Designing a minibinder against a Citrobacter tail fiber assembly protein

Target, the Citrobacter tail fiber assembly protein (possibly one domain of it): MHDTEAEKVAQVTQATQQKESLLMLAKSEIDWRLDAVGEGMETEEKTAALSEWRKYRVLLNRIKPADAPDIDWSVSPCD

Starting binder: SKSERRVAEVKKIMVLLLQAIRTPVAFAKARHGDVSDLERKIAAAARALKKAQKENITEAQARKLQHKFHKLLIEISNA

Computed backbone of the complex, before any changes:
Amino acid sequence: MHDTEAEKVAQVTQATQQKESLLMLAKSEIDWRLDAVGEGMETEEKTAALSEWRKYRVLLNRIKPADAPDIDWSVSPCD
Amino acid sequence: SKSERRVAEVKKIMVLLLQAIRTPVAFAKARHGDVSDLERKIAAAARALKKAQKENITEAQARKLQHKFHKLLIEISNA
Repeated sequence: MHDTEAEKVAQVTQATQQKESLLMLAKSEIDWRLDAVGEGMETEEKTAALSEWRKYRVLLNRIKPADAPDIDWSVSPCD
Repeated sequence: SKSERRVAEVKKIMVLLLQAIRTPVAFAKARHGDVSDLERKIAAAARALKKAQKENITEAQARKLQHKFHKLLIEISNA
């Protein structure tokens, strides 16, 4: 009884931390590519990857940590 | 500079990603008993981060290392 509830809380807490960390990663990648555009240093590859990181951020925001452990983390632009 | 700030940010993100990994590894170990391949990868990543924190690394080097942390977290989350 208590073990099952404690396990769920730990899984939800971890999923929350993971979501927050991945959102920070996505923001960093987006900001980096936007800074390159503002400095006139953009490439077609950086611009295309920017779109993929923005999509990833949208998908991350849709993740519900309360659904842990049944969360699909495999969506990533870095595959 | 902006590049130096971004490197510092990437190092912070890697610390957070490494922290996010620990709970899923513990659950995987409890379920499977042997996660030595994952543990080796985590130890290597932790050593690389510790080294990167002590050295002046380029933004390219930091982003390459962050990419490895991101993939590792996804791999462990799906284990």

All structures and binding outcomes here are computer predictions, not measurements.

1. Arg6→Ala/Glu59→Ile lowered predicted affinity relative to the starting design. Both original binder residues lay against target Trp32, with Glu59 hydrogen-bonding to it and Arg6 also forming a salt bridge to target Asp35. Neither replacement kept a steady contact, and binder Arg63 lost its salt bridge to target Glu29. Stripping this patch probably caused the loss, though the two changes cannot be separated.

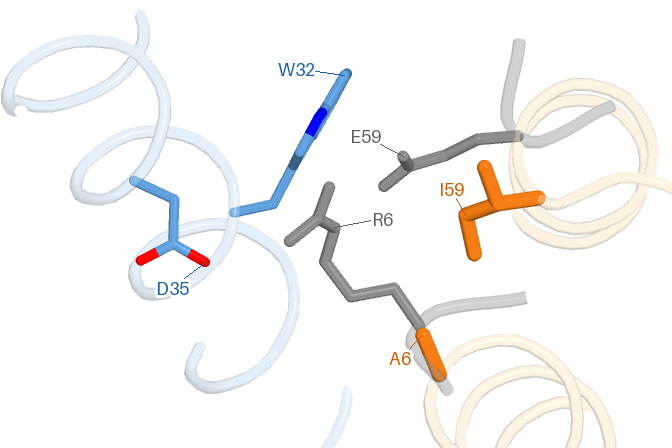
Arg6→Ala/Glu59→Ile, with old side chains in gray, new ones in orange, and target Trp32 and Asp35 in blue. Here and below, any dashes link polar atoms that lie close in one sampled model; the text follows the consensus of the predictions, so the two can differ.

2. His70→Trp/Ser77→Met gave a large predicted loss. Tryptophan kept the histidine's contacts with target Leu25, Trp53 and Tyr56, including the Tyr56 hydrogen bond, and also reached Ser76 and Pro77. Methionine still touched target Trp73 but gave up serine's hydrogen bond to Gln18. Neighboring contacts shifted, suggesting that the extra bulk disturbed the fit of the binder's third helix.

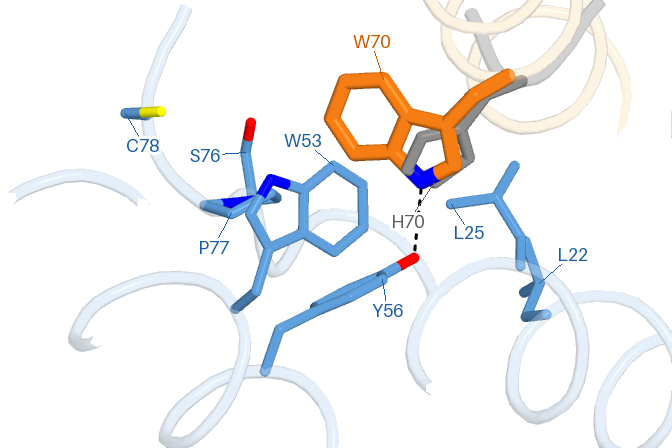
His70→Trp among target Leu25, Trp53, Tyr56, Ser76 and Pro77.

3. Phe27→Leu left predicted affinity about the same. The ring, on the binder's first helix, had rested against target Glu7 and Gln11, whereas leucine only grazed Gln11. Those ring contacts apparently contributed little, and the starting design stayed in place.

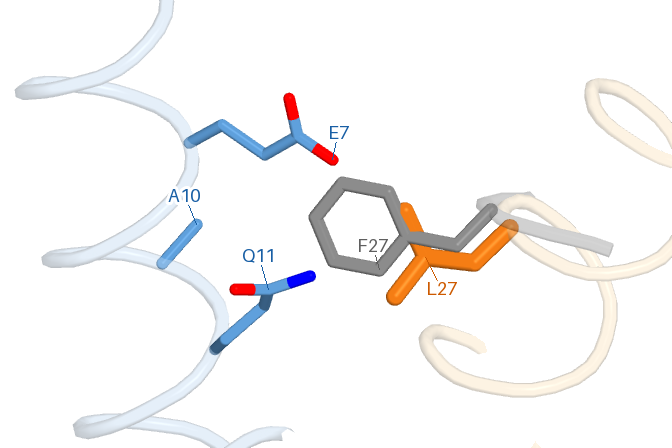
Phe27→Leu beside target Glu7, Ala10 and Gln11.

4. Leu16→Ala/Arg63→Thr made little predicted difference. Alanine nearly lost touch with target Met24. Threonine stayed against target Trp32 but lacked arginine's hydrogen bond to Ser28 and salt bridge to Glu29. Binder Arg6 left target Asp35 and took over both of those partners, which may have compensated.

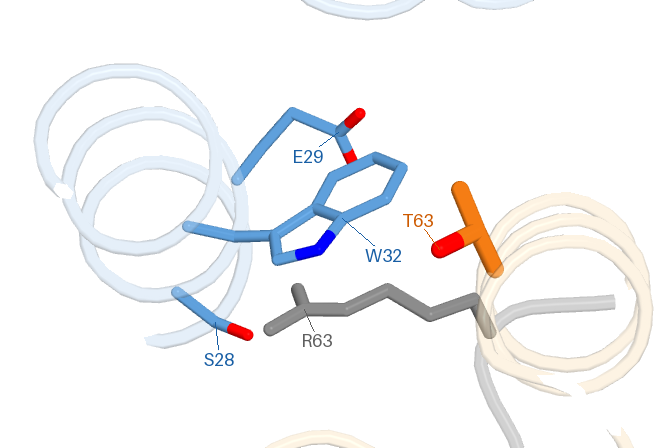
Arg63→Thr with target Ser28, Glu29 and Trp32.

5. With Leu16→Ser, predicted affinity held steady. A nonpolar contact with target Met24 gave way to a hydrogen bond with target Ser21. Together with the alanine variant, this suggests that binder position 16 does not need a large hydrophobic side chain.

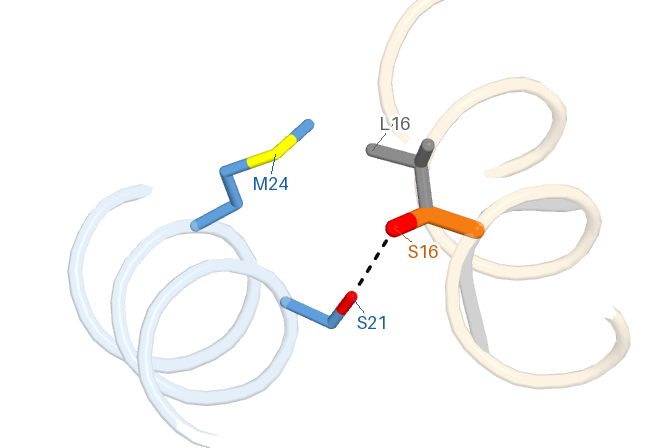
Leu16→Ser near target Ser21 and Met24.

6. Gln66→Thr/Leu73→Tyr was expected to be a weaker binder. Threonine kept contact with target Leu25 but lost the hydrogen bond to Glu29, while tyrosine touched target Gln18 but no longer Leu22. Farther away, binder Ala20 lost its backbone hydrogen bond to target Gln14. The bulky ring may have fitted poorly, or the β-branched threonine may have suited the helix less well.

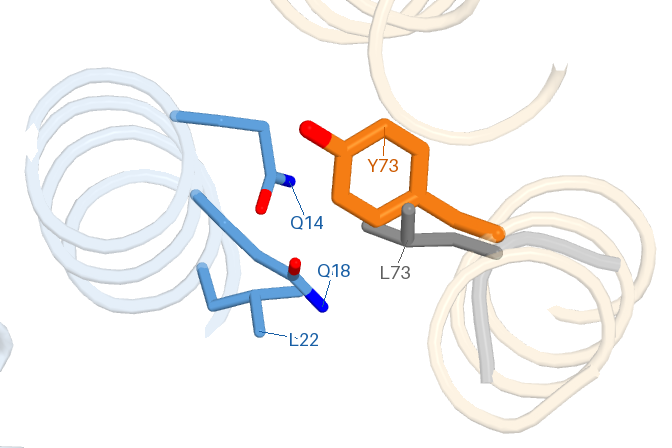
Leu73→Tyr with target Gln14, Gln18 and Leu22.

7. Gln66→Leu raised predicted affinity and became the best design so far. Leucine gave up the hydrogen bond to target Glu29 and stayed against target Leu25, while binder His67 came into contact with Glu29. A fully nonpolar, helix-friendly side chain plausibly suits Leu25 well enough to outweigh the missing bond.

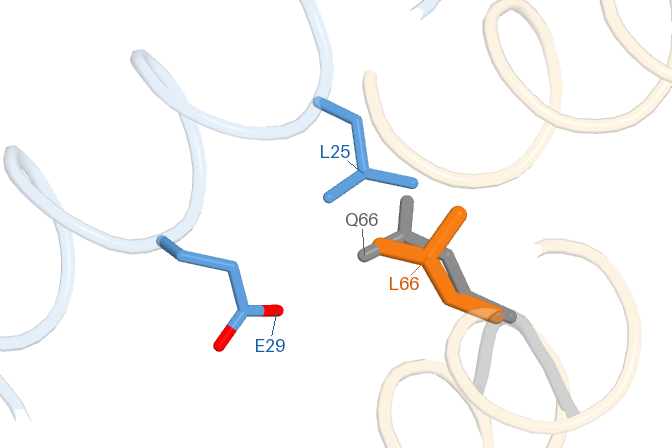
Gln66→Leu beside target Leu25 and Glu29.

8. Ile13→Val/Arg63→Lys, made on the Leu66 design, brought a large predicted loss. The smaller valine still touched target Met24 and Leu25. Lysine remained on target Trp32, but lost arginine's bonds to Ser28 and Glu29 and put its positive charge near target Arg33. The contacts point toward position 63, although this pairing does not isolate it.

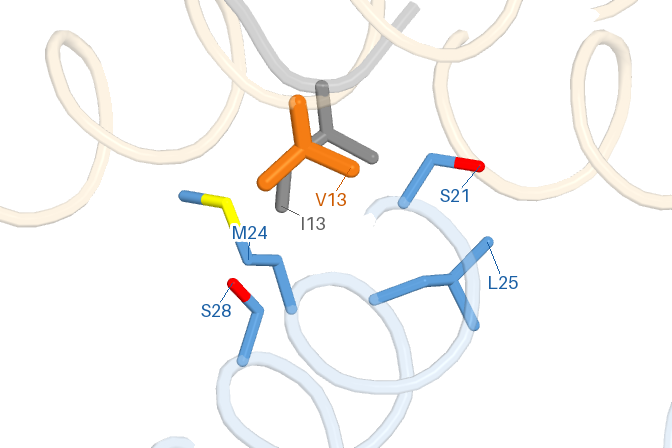
Ile13→Val with target Ser21, Met24, Leu25 and Ser28.

9. Gln19→His/Leu73→Asn was predicted to bind about as well as the best design so far. Binder Gln19 had only brushed target Gln17, so little went missing when histidine made no steady contact. Asparagine exchanged leucine's packing against target Gln18 and Leu22 for a hydrogen bond to Gln18. Binder Ile74 picked up Leu22, perhaps evening the trade.

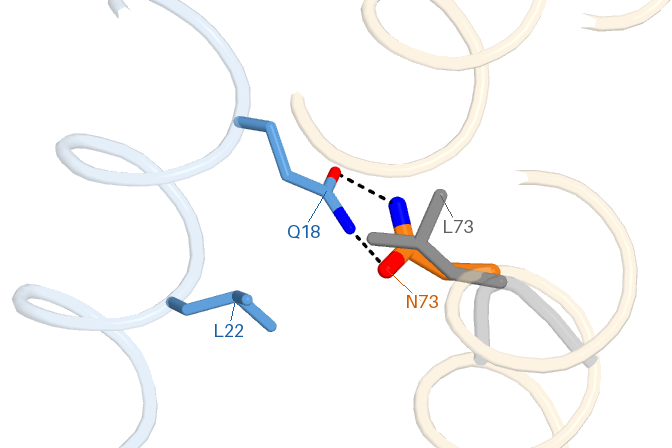
Leu73→Asn next to target Gln18 and Leu22.

10. For Leu66→Gln/His70→Gln, predicted affinity was much lower. The first change undid the earlier gain, despite restoring the hydrogen bond to target Glu29. Binder Gln70 kept only target Leu25, losing Trp53 and Tyr56 along with the Tyr56 hydrogen bond. Removing a ring from this aromatic patch probably added to the cost of the reversion.

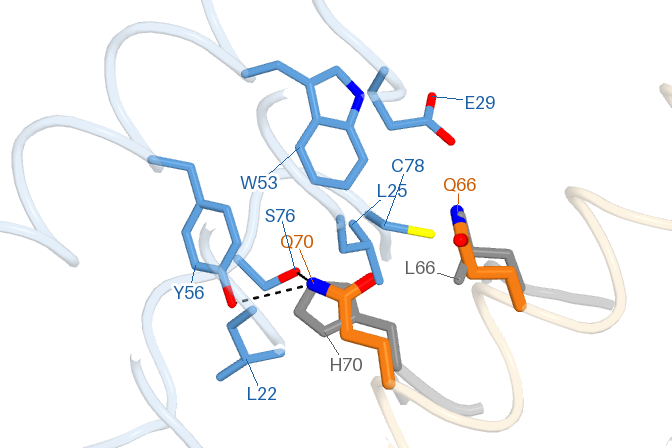
Leu66→Gln/His70→Gln with target Leu25, Glu29, Trp53 and Tyr56.

11. Lys2→Arg produced no clear shift in predicted affinity. Lysine had only skimmed target Asp35 and Glu39, while arginine formed a salt bridge with Asp35. An ion pair so near the chain's end may be too exposed to water to add much.

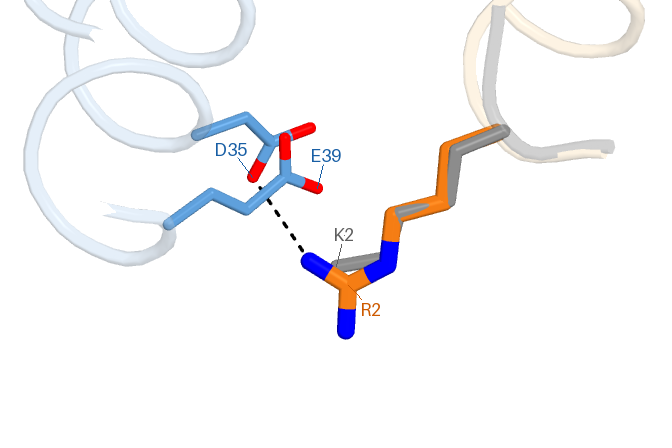
Lys2→Arg near target Asp35 and Glu39.

12. Leu16→Val/Glu59→Ile resulted in a predicted loss. Valine kept target Met24 and added Ser21, and isoleucine lay against target Trp32 as glutamate had. However, binder Ala20 lost its contacts with target Gln14 and Gln18, and binder Arg63 lost its hydrogen bond to target Ser28 and sat near target Arg33. Position 16 had tolerated other changes, making the removal of Glu59 the likelier cause.

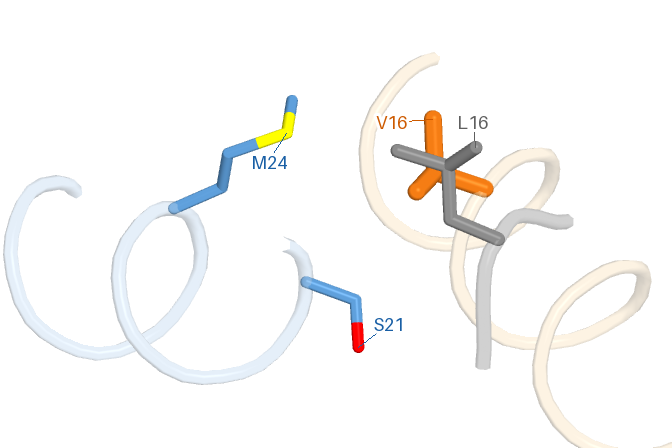
Leu16→Val beside target Ser21 and Met24.

13. Pro24→Lys/Phe27→Leu was expected to be a stronger binder, and both changes joined Leu66 in the best design so far. Lysine touched target Gln14 as proline had, while leucine settled against target Ala10, Gln11 and Gln14 instead of Glu7 and Gln11. Binder Thr23 gained a hydrogen bond to target Gln17, and binder Arg31 a salt bridge to target Glu7. Phe27→Leu alone had been neutral in the starting design, so removing proline may have let the helix seat the leucine better.

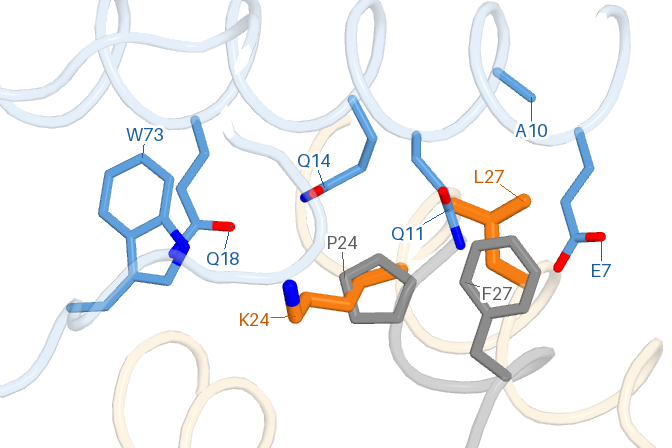
Pro24→Lys/Phe27→Leu with target Glu7, Ala10, Gln11 and Gln14.

14. After Ala20→Ser/Arg63→Lys, predicted affinity was lower. Serine added hydrogen bonds to target Ser21 and the backbone of target Gln17. Lysine kept target Trp32 and the Glu29 salt bridge, but again lost Ser28 and approached Arg33, and binder His67 let go of Glu29. The disruption around position 63 may have outweighed anything serine offered.

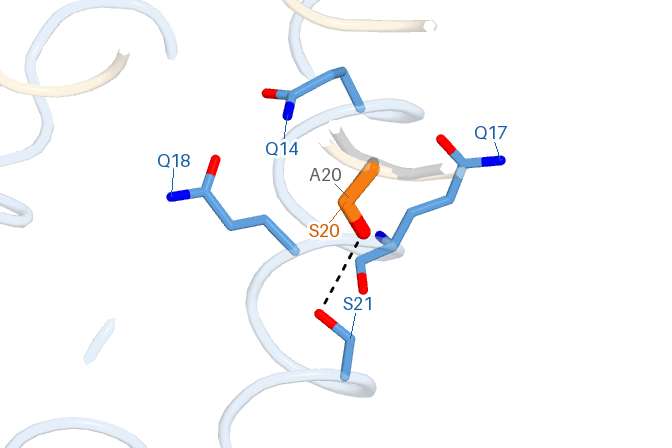
Ala20→Ser among target Gln14, Gln17, Gln18 and Ser21.

15. Thr23→Ser left predicted affinity essentially unchanged. Serine preserved both the contact with target Gln14 and the hydrogen bond to target Gln17, so threonine's methyl group appeared dispensable.

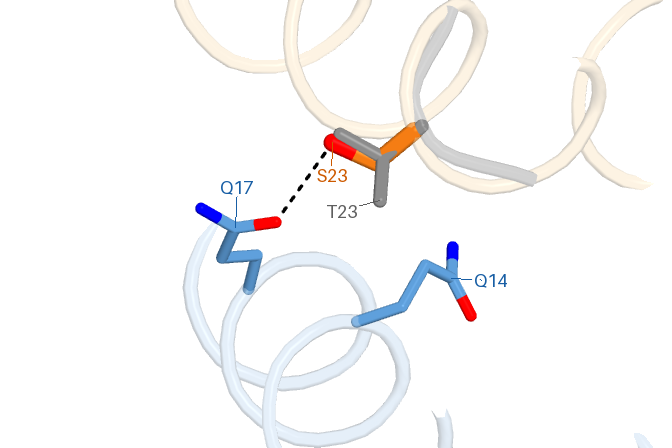
Thr23→Ser next to target Gln14 and Gln17.

16. Arg31→Asp had little effect on predicted binding. It replaced the salt bridge to target Glu7 with two neighboring negative charges, which would ordinarily be unfavorable. Water may screen this end of the interface, and the result argues against that bridge as the source of the gain in variant 13.

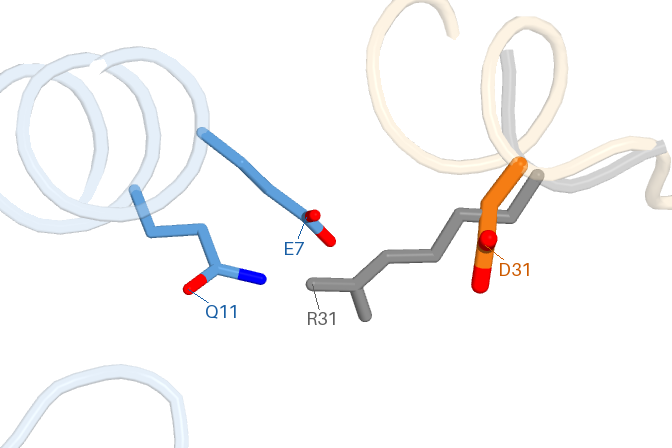
Arg31→Asp near target Glu7 and Gln11.

17. Glu59→Arg was expected to be a weaker binder. Either side chain lay against target Trp32, but binder Arg63 now lost its hydrogen bond to target Ser28 and came close to target Arg33, as in variant 12. Glu59 sits one helical turn from Arg63, and its negative charge may help hold that arginine in position. This would fit the disturbed Arg63 contacts in both isoleucine variants too.

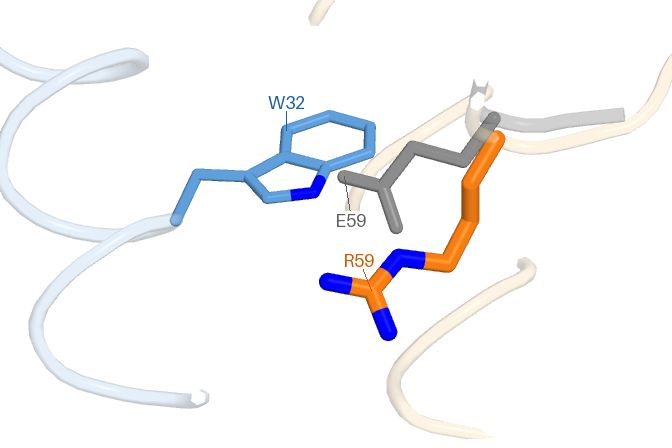
Glu59→Arg beside target Trp32.

18. Ile13→Val/His67→Met came out about level in predicted affinity. Valine again kept target Met24 and Leu25. Methionine lost histidine's hydrogen bond to target Glu29 but still touched it and reached target Trp53 and Asp79, while binder His70 lost contact with Trp53. Unless methionine masked a cost, valine was tolerated, which further implicates the lysine in variant 8.

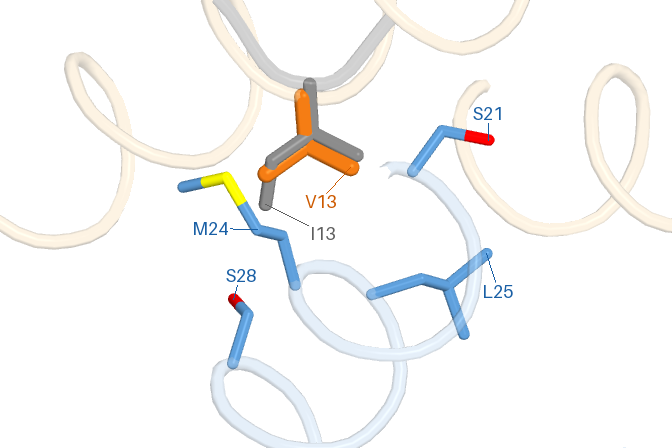
Ile13→Val near target Ser21, Met24, Leu25 and Ser28.

19. Leu73→Ile gave neither a clear predicted gain nor a loss. Isoleucine kept target Gln18 but not Leu22, and binder Thr23 lost its hydrogen bond to target Gln17. Neither missing contact seemed essential.

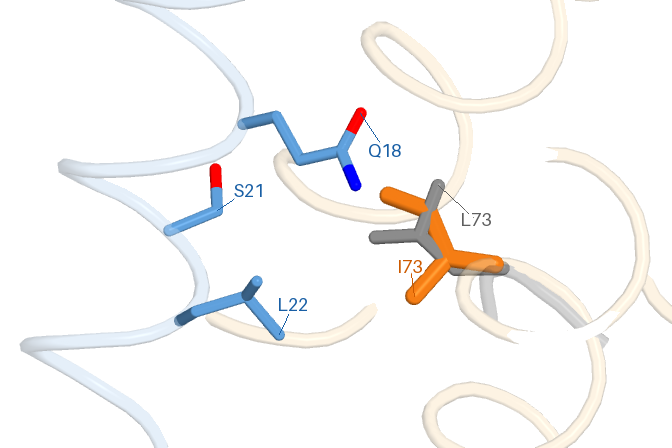
Leu73→Ile with target Gln18, Ser21 and Leu22.

The best design overall was variant 13, carrying Pro24→Lys/Phe27→Leu/Gln66→Leu, with a much higher predicted affinity than the start and a confidently modelled interface.

Final binder: SKSERRVAEVKKIMVLLLQAIRTKVALAKARHGDVSDLERKIAAAARALKKAQKENITEAQARKLLHKFHKLLIEISNA

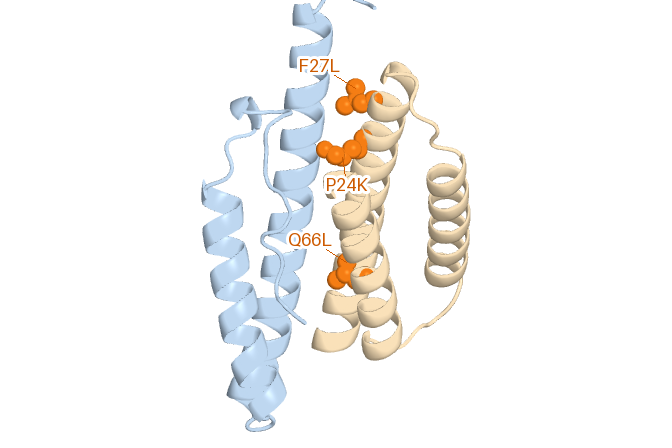
The final complex, with the target in pale blue, the binder in pale orange, and the changed side chains Lys24, Leu27 and Leu66 as orange spheres.

The predictions favor a binder that covers the target's nonpolar patch around Met24 and Leu25, with leucine at binder position 66 and an aliphatic side chain at 13. They also favor histidine at 70, against target Trp53 and Tyr56. Tryptophan and glutamine there both accompanied large predicted losses, although each came with a second change.

Around target Ser28, Glu29, Trp32 and Asp35, the favored arrangement is binder Arg6, Glu59 and Arg63. The predictions argue against replacing Glu59 with arginine or isoleucine, and against treating lysine as a safe substitute at 63, though only Glu59→Arg was tested alone. Threonine at 63 was tolerated when Arg6 took over its polar partners.

Along target Ala10, Gln11 and Gln14, they favor binder Lys24 with Leu27 over proline with phenylalanine. Binder positions 2, 16, 19, 23, 31 and 73 looked more permissive, although valine at 16 and tyrosine at 73 appeared in variants predicted to be weaker. Extra bulk, hydrogen bonds or peripheral salt bridges were not in themselves a route to higher predicted affinity.